Researcher: The target is 60S ribosomal protein L22-like 1.

Target sequence: MAPQKDRKSKKSTWKFCLDLTHPVEDGILDSGNFEQFLKEKVKVNGKTGNLGNTVHIERLKNKITVTSEKQFSKRYLKYLTKKYLKKNNLRDWLRVVASDKETYELRYFQISQDEEGSESEE

Starting minibinder: QESLEELLEEHREVRNKYSEEELEELIKNPRIRDIKNMLMGDYEKQAGKPVEHAPQIEKMFLIIAIKRYKEEEAQ

Modelled complex:
């Protein structure tokens, strides 16, 4: 009798990309530092620093790829990215934009025309 | 007045020109600090609100300020 599966999974591998090209090329973001932050902060089985063979984080050409053998959502990656930006005081400068189904990109905020009057922030 | 894109372009041209040791020394120059503070203040005016100044952003403004200071000296 086969044991009951430990965790249901309809998909055995999750893969997402962070495109850091613009801020890295501008010298505003250190992609290696961000990669290390992700390696330290991703939780596996409720624990940080527990990547093992479950989560692989790889950096190439100002892009970071996260590949997971356990449930890992794109939204979780967005959450971690926002935490990194907050830790580095970059939340007023960079936003996390979904560029496709499996990719987030960091883009600069565009400043609306100011000084003309009551500019509404939304 | 300069857009963020223009400042980023200017920074990109010279961002690797100075060592950390050089930056620590150059920031002691009052004129360079004045230029840096003016650039940061102009950006806050454009934004219409105070913004958090990340160390890497302040470093960008410092590097631009050094470039402009050296251009002043060359005139």
């Amino acid at each position: 009798m086969a044991p009951q599966k430990d965790r249901k999974s309809k998909k055995s591998t999750w893969k997402f990309c962070l495109d850091l090209t613009h801020p890295v090329e501008d010298g505003i973001l250190d992609s290696g530092n961000f990669e290390q932050f992700l390696k330290e902060k991703v939780k596996v089985n409720g624990k940080t620093g527990n990547l093992g063979n479950t989560v692989h984080i790889e950096r190439l050409k100002n892009k970071i790829t996260v590949t997971s053998e356990k449930q890992f959502s794109k939204r979780y990656l967005k959450y971690l990215t926002k935490k990194y930006l907050k830790k580095n005081n970059l939340r007023d400068w960079l936003r996390v934009v979904a560029s496709d189904k499996e990719t987030y990109e960091l883009r600069y905020f565009q400043i609306s025309q100011d000084e003309e009057g009551s500019e509404s922030e939304e | 007045q300069e857009s963020l894109e223009e400042l980023l372009e200017e920074h990109r041209e010279v961002r690797n020109k100075y060592s950390e040791e050089e930056l620590e020394e150059l920031i002691k120059n009052p004129r360079i600090r004045d230029i840096k503070n003016m650039l940061m203040g102009d950006y806050e005016k454009q934004a219409g609100k105070p913004v958090e100044h990340a160390p890497q952003i302040e470093k960008m403004f410092l590097i631009i300020a050094i470039k402009r200071y050296k251009e002043e000296e060359a005139q």

Modeller: Every structure and binding outcome here is predicted, not measured.

Researcher: Does binding get better or worse with L to A at binder position 4?

Modeller: Worse, the prediction says. In the first helix, L4 rests against target W93 and Y108. With alanine the binder has no reliable placement, perhaps because a methyl group cannot cover those rings.

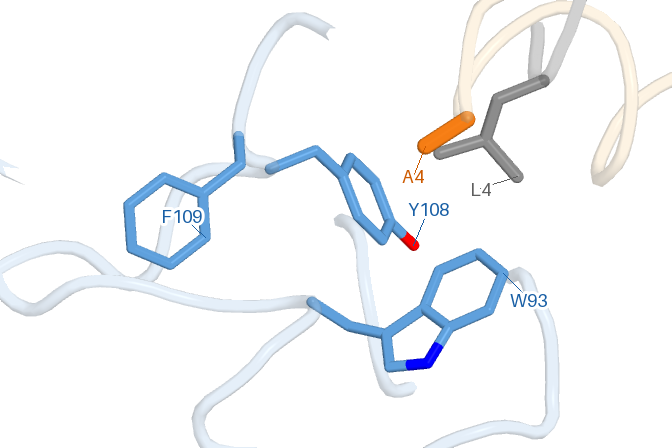
L to A at position 4, with the old side chain gray, the new one orange, and target W93, Y108 and F109 blue. Each close-up shows one of several predicted models, with close polar atoms joined by dashes; the description keeps to bonds found in a majority of the models.

Researcher: Would L to F at position 4, K to Q at 45 and A to G at 54 be worth keeping together?

Modeller: No, predicted binding declines, and no clear binding mode emerges. Besides altering L4, this round replaces loop residue A54, which meets target N89 and L90, and K45, which has no consistent partner. No single change can be blamed.

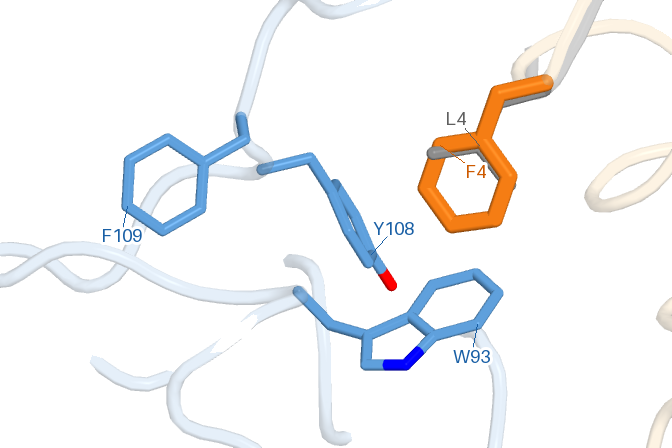
L to F at position 4, beside target W93, Y108 and F109.

Researcher: True or false: M to W at position 60 changes binding very little.

Modeller: False; modelled binding deteriorates. M60, in the fourth helix, touches target I28. Tryptophan leaves the docking uncertain, possibly because its rigid rings fit less readily than flexible methionine.

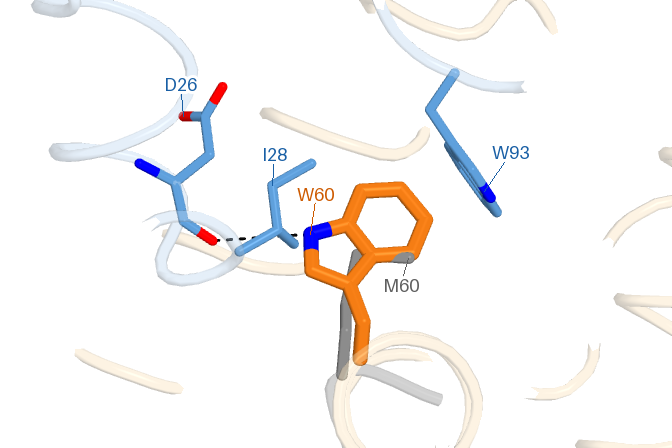
M to W at position 60, near target D26, I28 and W93.

Researcher: Is binding better or worse with L to P at position 8?

Modeller: It is expected to be worse. L8 lies against target D26 and Y108, while the variant has no convincing fit. Proline lacks a backbone hydrogen-bond donor and may distort the first helix.

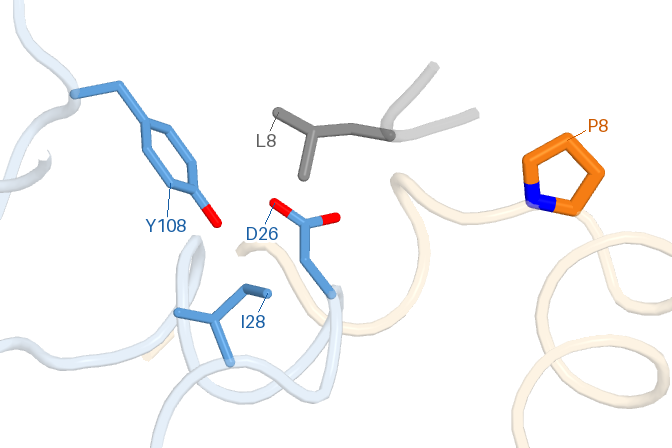
L to P at position 8, overlaid on the earlier design's pose, with target D26, I28 and Y108.

Researcher: Would E to L at position 52 be worth adopting?

Modeller: Not especially; predicted binding barely changes. This loop residue sheds a like charge near target D92 but loses contact with target N89, and binder Y43 leaves target I111. Its backbone hydrogen bonds to target D92 and W93 survive, which may explain the tolerance.

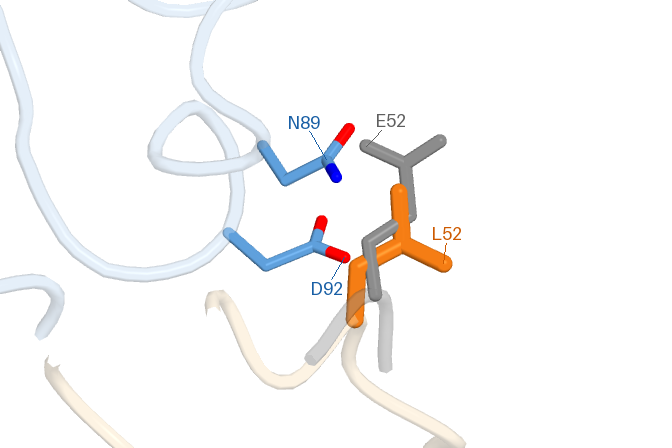
E to L at position 52, beside target N89 and D92.

Researcher: True or false: I to L at position 57 makes little difference.

Modeller: False; computed binding weakens, so the starting sequence remains the working design. I57, in the fourth helix, nestles among target I28, L90 and W93. Equally greasy leucine yields no dependable complex, suggesting that the branching matters.

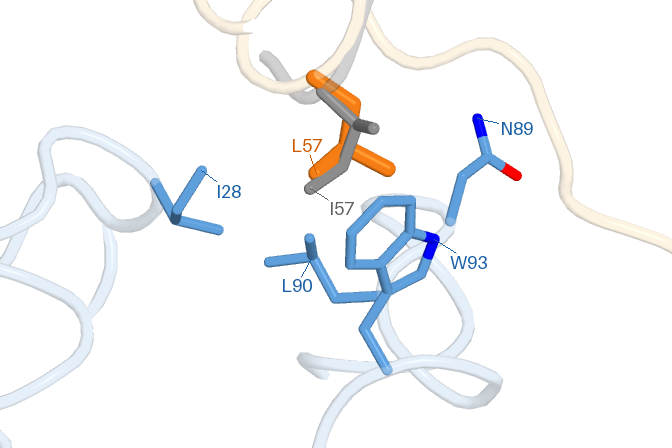
I to L at position 57, among target I28, N89, L90 and W93.

Researcher: Does H to Y at position 11 make binding worse or better?

Modeller: Better, by prediction, and it enters the working design. Both residues hydrogen-bond from the first helix to the backbone of target D26, but the larger tyrosine also presses against it. Salt bridges appear from binder R15 to target D26 and binder E52 to target K86, and may contribute.

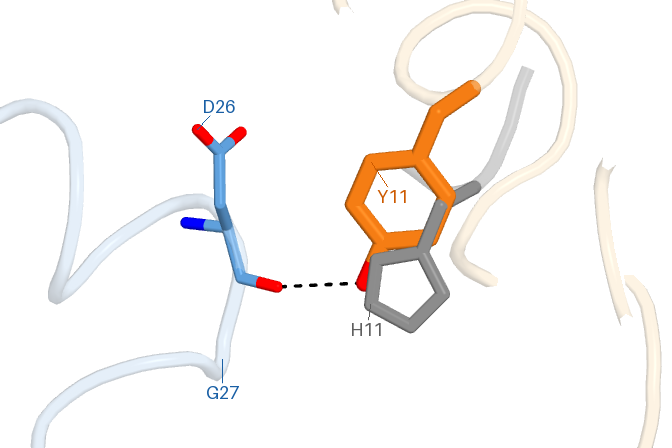
H to Y at position 11, beside target D26 and G27.

Researcher: Would R to Y at position 15 be worth keeping?

Modeller: No, predicted binding falls sharply. Loop residue R15 leans on target E25 and pairs with D26. Tyrosine offers this acidic patch no positive charge, which may be why the binder finds no settled position.

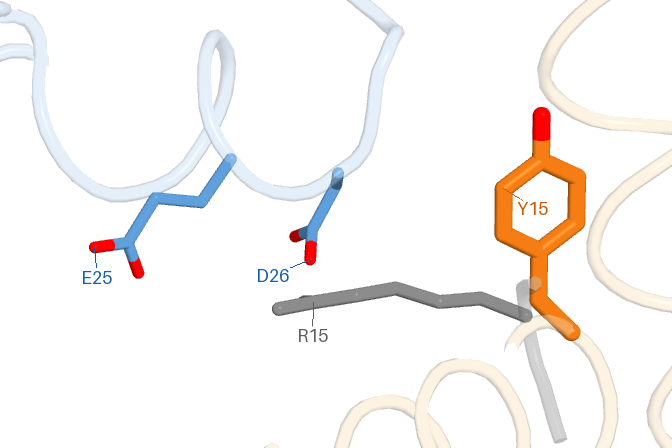
R to Y at position 15, near target E25 and D26.

Researcher: True or false: Q to M at position 46 hardly affects binding.

Modeller: False; modelled binding improves, and the change is kept. In the third helix, Q46 only grazes target I111, whereas methionine sits against it, plausibly a better hydrophobic match. Binder H53 also gains contact with target W93, though the bridge to target K86 disappears.

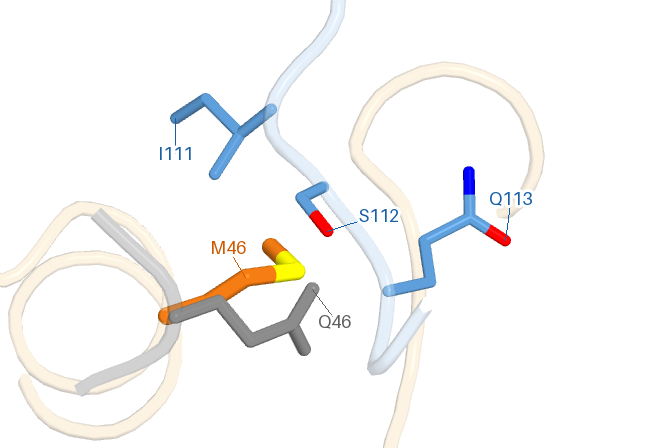
Q to M at position 46, alongside target I111, S112 and Q113.

Researcher: Is binding worse or better with M to F at position 60?

Modeller: Far worse, in the prediction. M60 has no stable contact in the current working design, and phenylalanine reaches target I28 and W93. Despite other gains, binder V51 loses target D92 and W93, and binder E52 loses its backbone bond to D92. The ring may displace that loop.

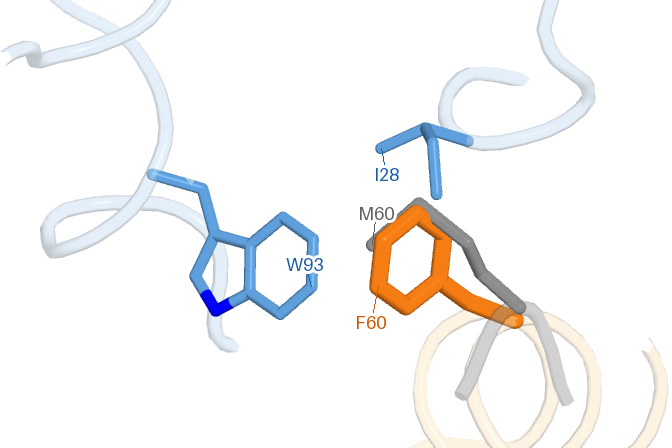
M to F at position 60, beside target I28 and W93.

Researcher: Would R to K at position 15, E to G at 52 and A to S at 54 be worth adopting together?

Modeller: No, computed binding declines. These loop positions keep their hydrogen bonds, and serine, like alanine, only brushes target N88, N89 and L90. However, position 52 loses target N89 and binder H53 loses target W93. This round cannot separate the changes' effects.

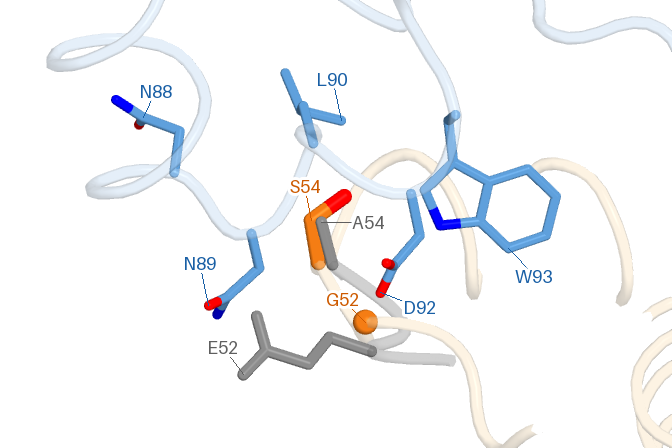
E to G at position 52 and A to S at 54, with target N88, N89, L90, D92 and W93.

Researcher: True or false: A to M at position 47 leaves binding much the same.

Modeller: False; predicted binding worsens. From the third helix, A47 skims target I111, while methionine lies against target F109 instead. The contacts do not explain the decline.

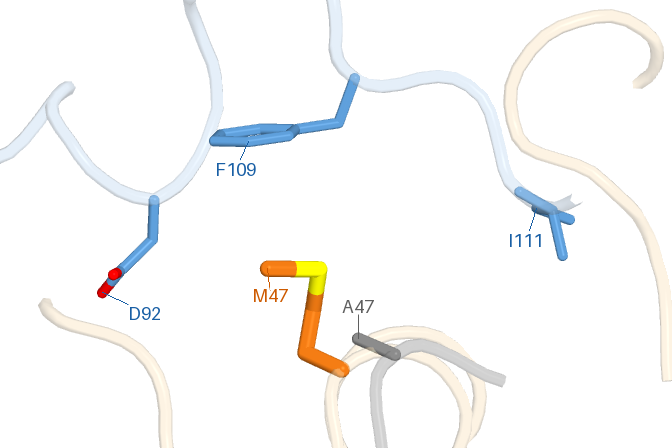
A to M at position 47, near target D92, F109 and I111.

Researcher: Does R to K at position 15, alone, help or hurt?

Modeller: It is predicted to hurt greatly. Lysine keeps the hydrogen bond that arginine now makes to the backbone of target E25, although binder H53 loses target W93. Arginine's broader charged group may suit this acidic patch better, but it is unclear why lysine alone fares worse than the triple change.

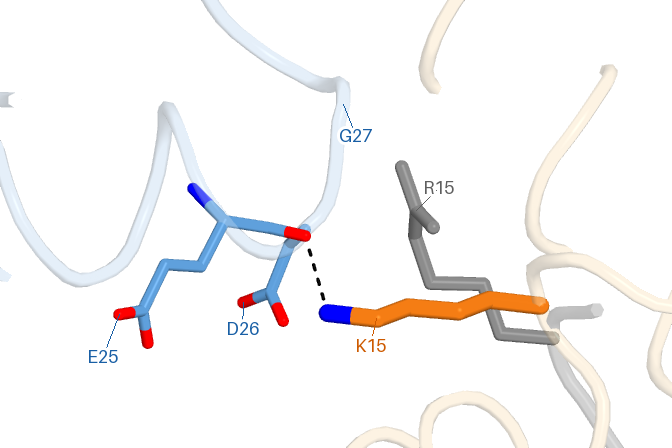
R to K at position 15, beside target E25, D26 and G27.

Researcher: Would E to G at position 52 be worth keeping by itself?

Modeller: No, binding is expected to decline. Glycine retains the backbone bond to target D92 but loses the one to W93 and the contact with N89. Binder K49 and H53 also lose target D92 and W93, respectively. Since leucine is tolerated here, glycine may make the loop too flexible.

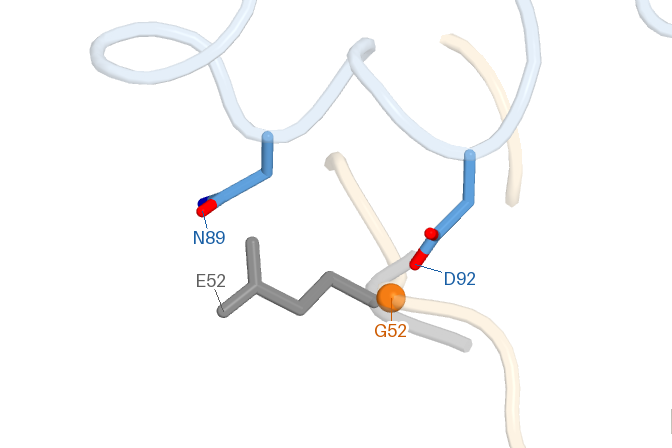
E to G at position 52, near target N89 and D92.

Researcher: True or false: combining Y to M at position 43, H to Y at 53 and A to S at 54 changes binding very little.

Modeller: False; predicted binding improves, and all three join the working design. Their target partners stay the same: W93 and I111 for position 43 in the third helix, W93 for 53, and faintly N88 to L90 for 54. Binder L4 gains packing and a backbone hydrogen bond with target I111, and binder M46 reaches target Q113. The binder may seat better, but no individual change can take the credit.

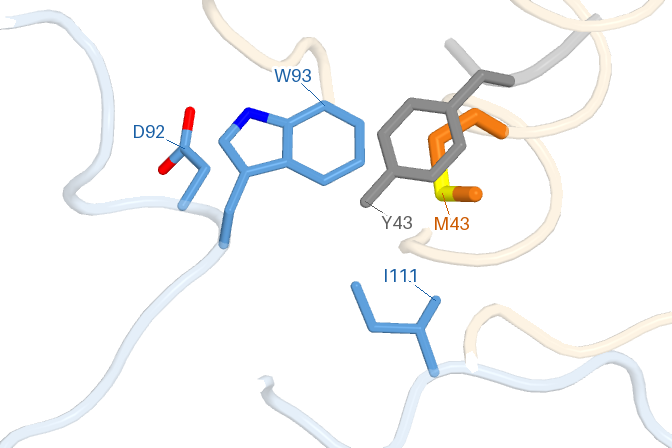
Y to M at position 43, with target D92, W93 and I111.

Researcher: Does binding get better or worse with R to Q at position 12?

Modeller: Much worse, as modelled. R12, in the first helix, lies along target D26 and forms a salt bridge with it. Neutral glutamine gives no trustworthy placement, suggesting that the charge pairing matters.

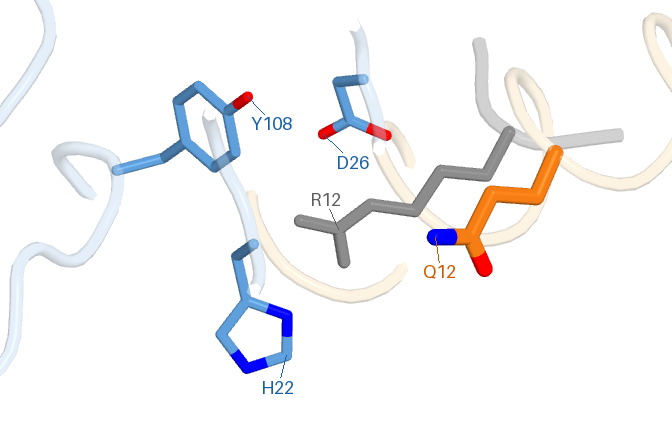
R to Q at position 12, near target H22, D26 and Y108.

Researcher: Which design is best overall?

Modeller: The one carrying Y11, M43, M46, Y53 and S54. It is predicted to bind far better than the start, with a confidently modelled interface.

Final sequence: QESLEELLEEYREVRNKYSEEELEELIKNPRIRDIKNMLMGDMEKMAGKPVEYSPQIEKMFLIIAIKRYKEEEAQ

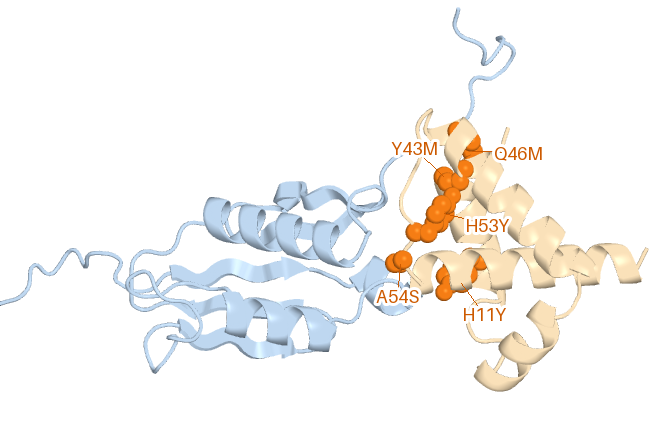
The final complex, with the target pale blue, the binder pale orange and side chains that differ from the start as orange spheres.

Researcher: What does this target want from a binder?

Modeller: The predictions favor closely fitted hydrophobic side chains around target W93, I28, L90, Y108 and I111. On the binder, that means leucines at 4 and 8, isoleucine at 57 and methionines at 46 and 60, with M43, V51, Y53 and F61 also surrounding target W93. At the target's acidic E25 and D26, they favor binder arginines at 12 and 15 and tyrosine at 11. Position 52 supplies backbone bonds to target D92 and W93 with either glutamate or leucine.

They disfavor alanine at 4, proline at 8, glycine at 52, methionine at 47, aromatic rings at 60 and the loss of either arginine. Even conservative swaps, leucine at 57 or lysine at 15, weaken predicted binding, and a new contact is no guarantee of improvement.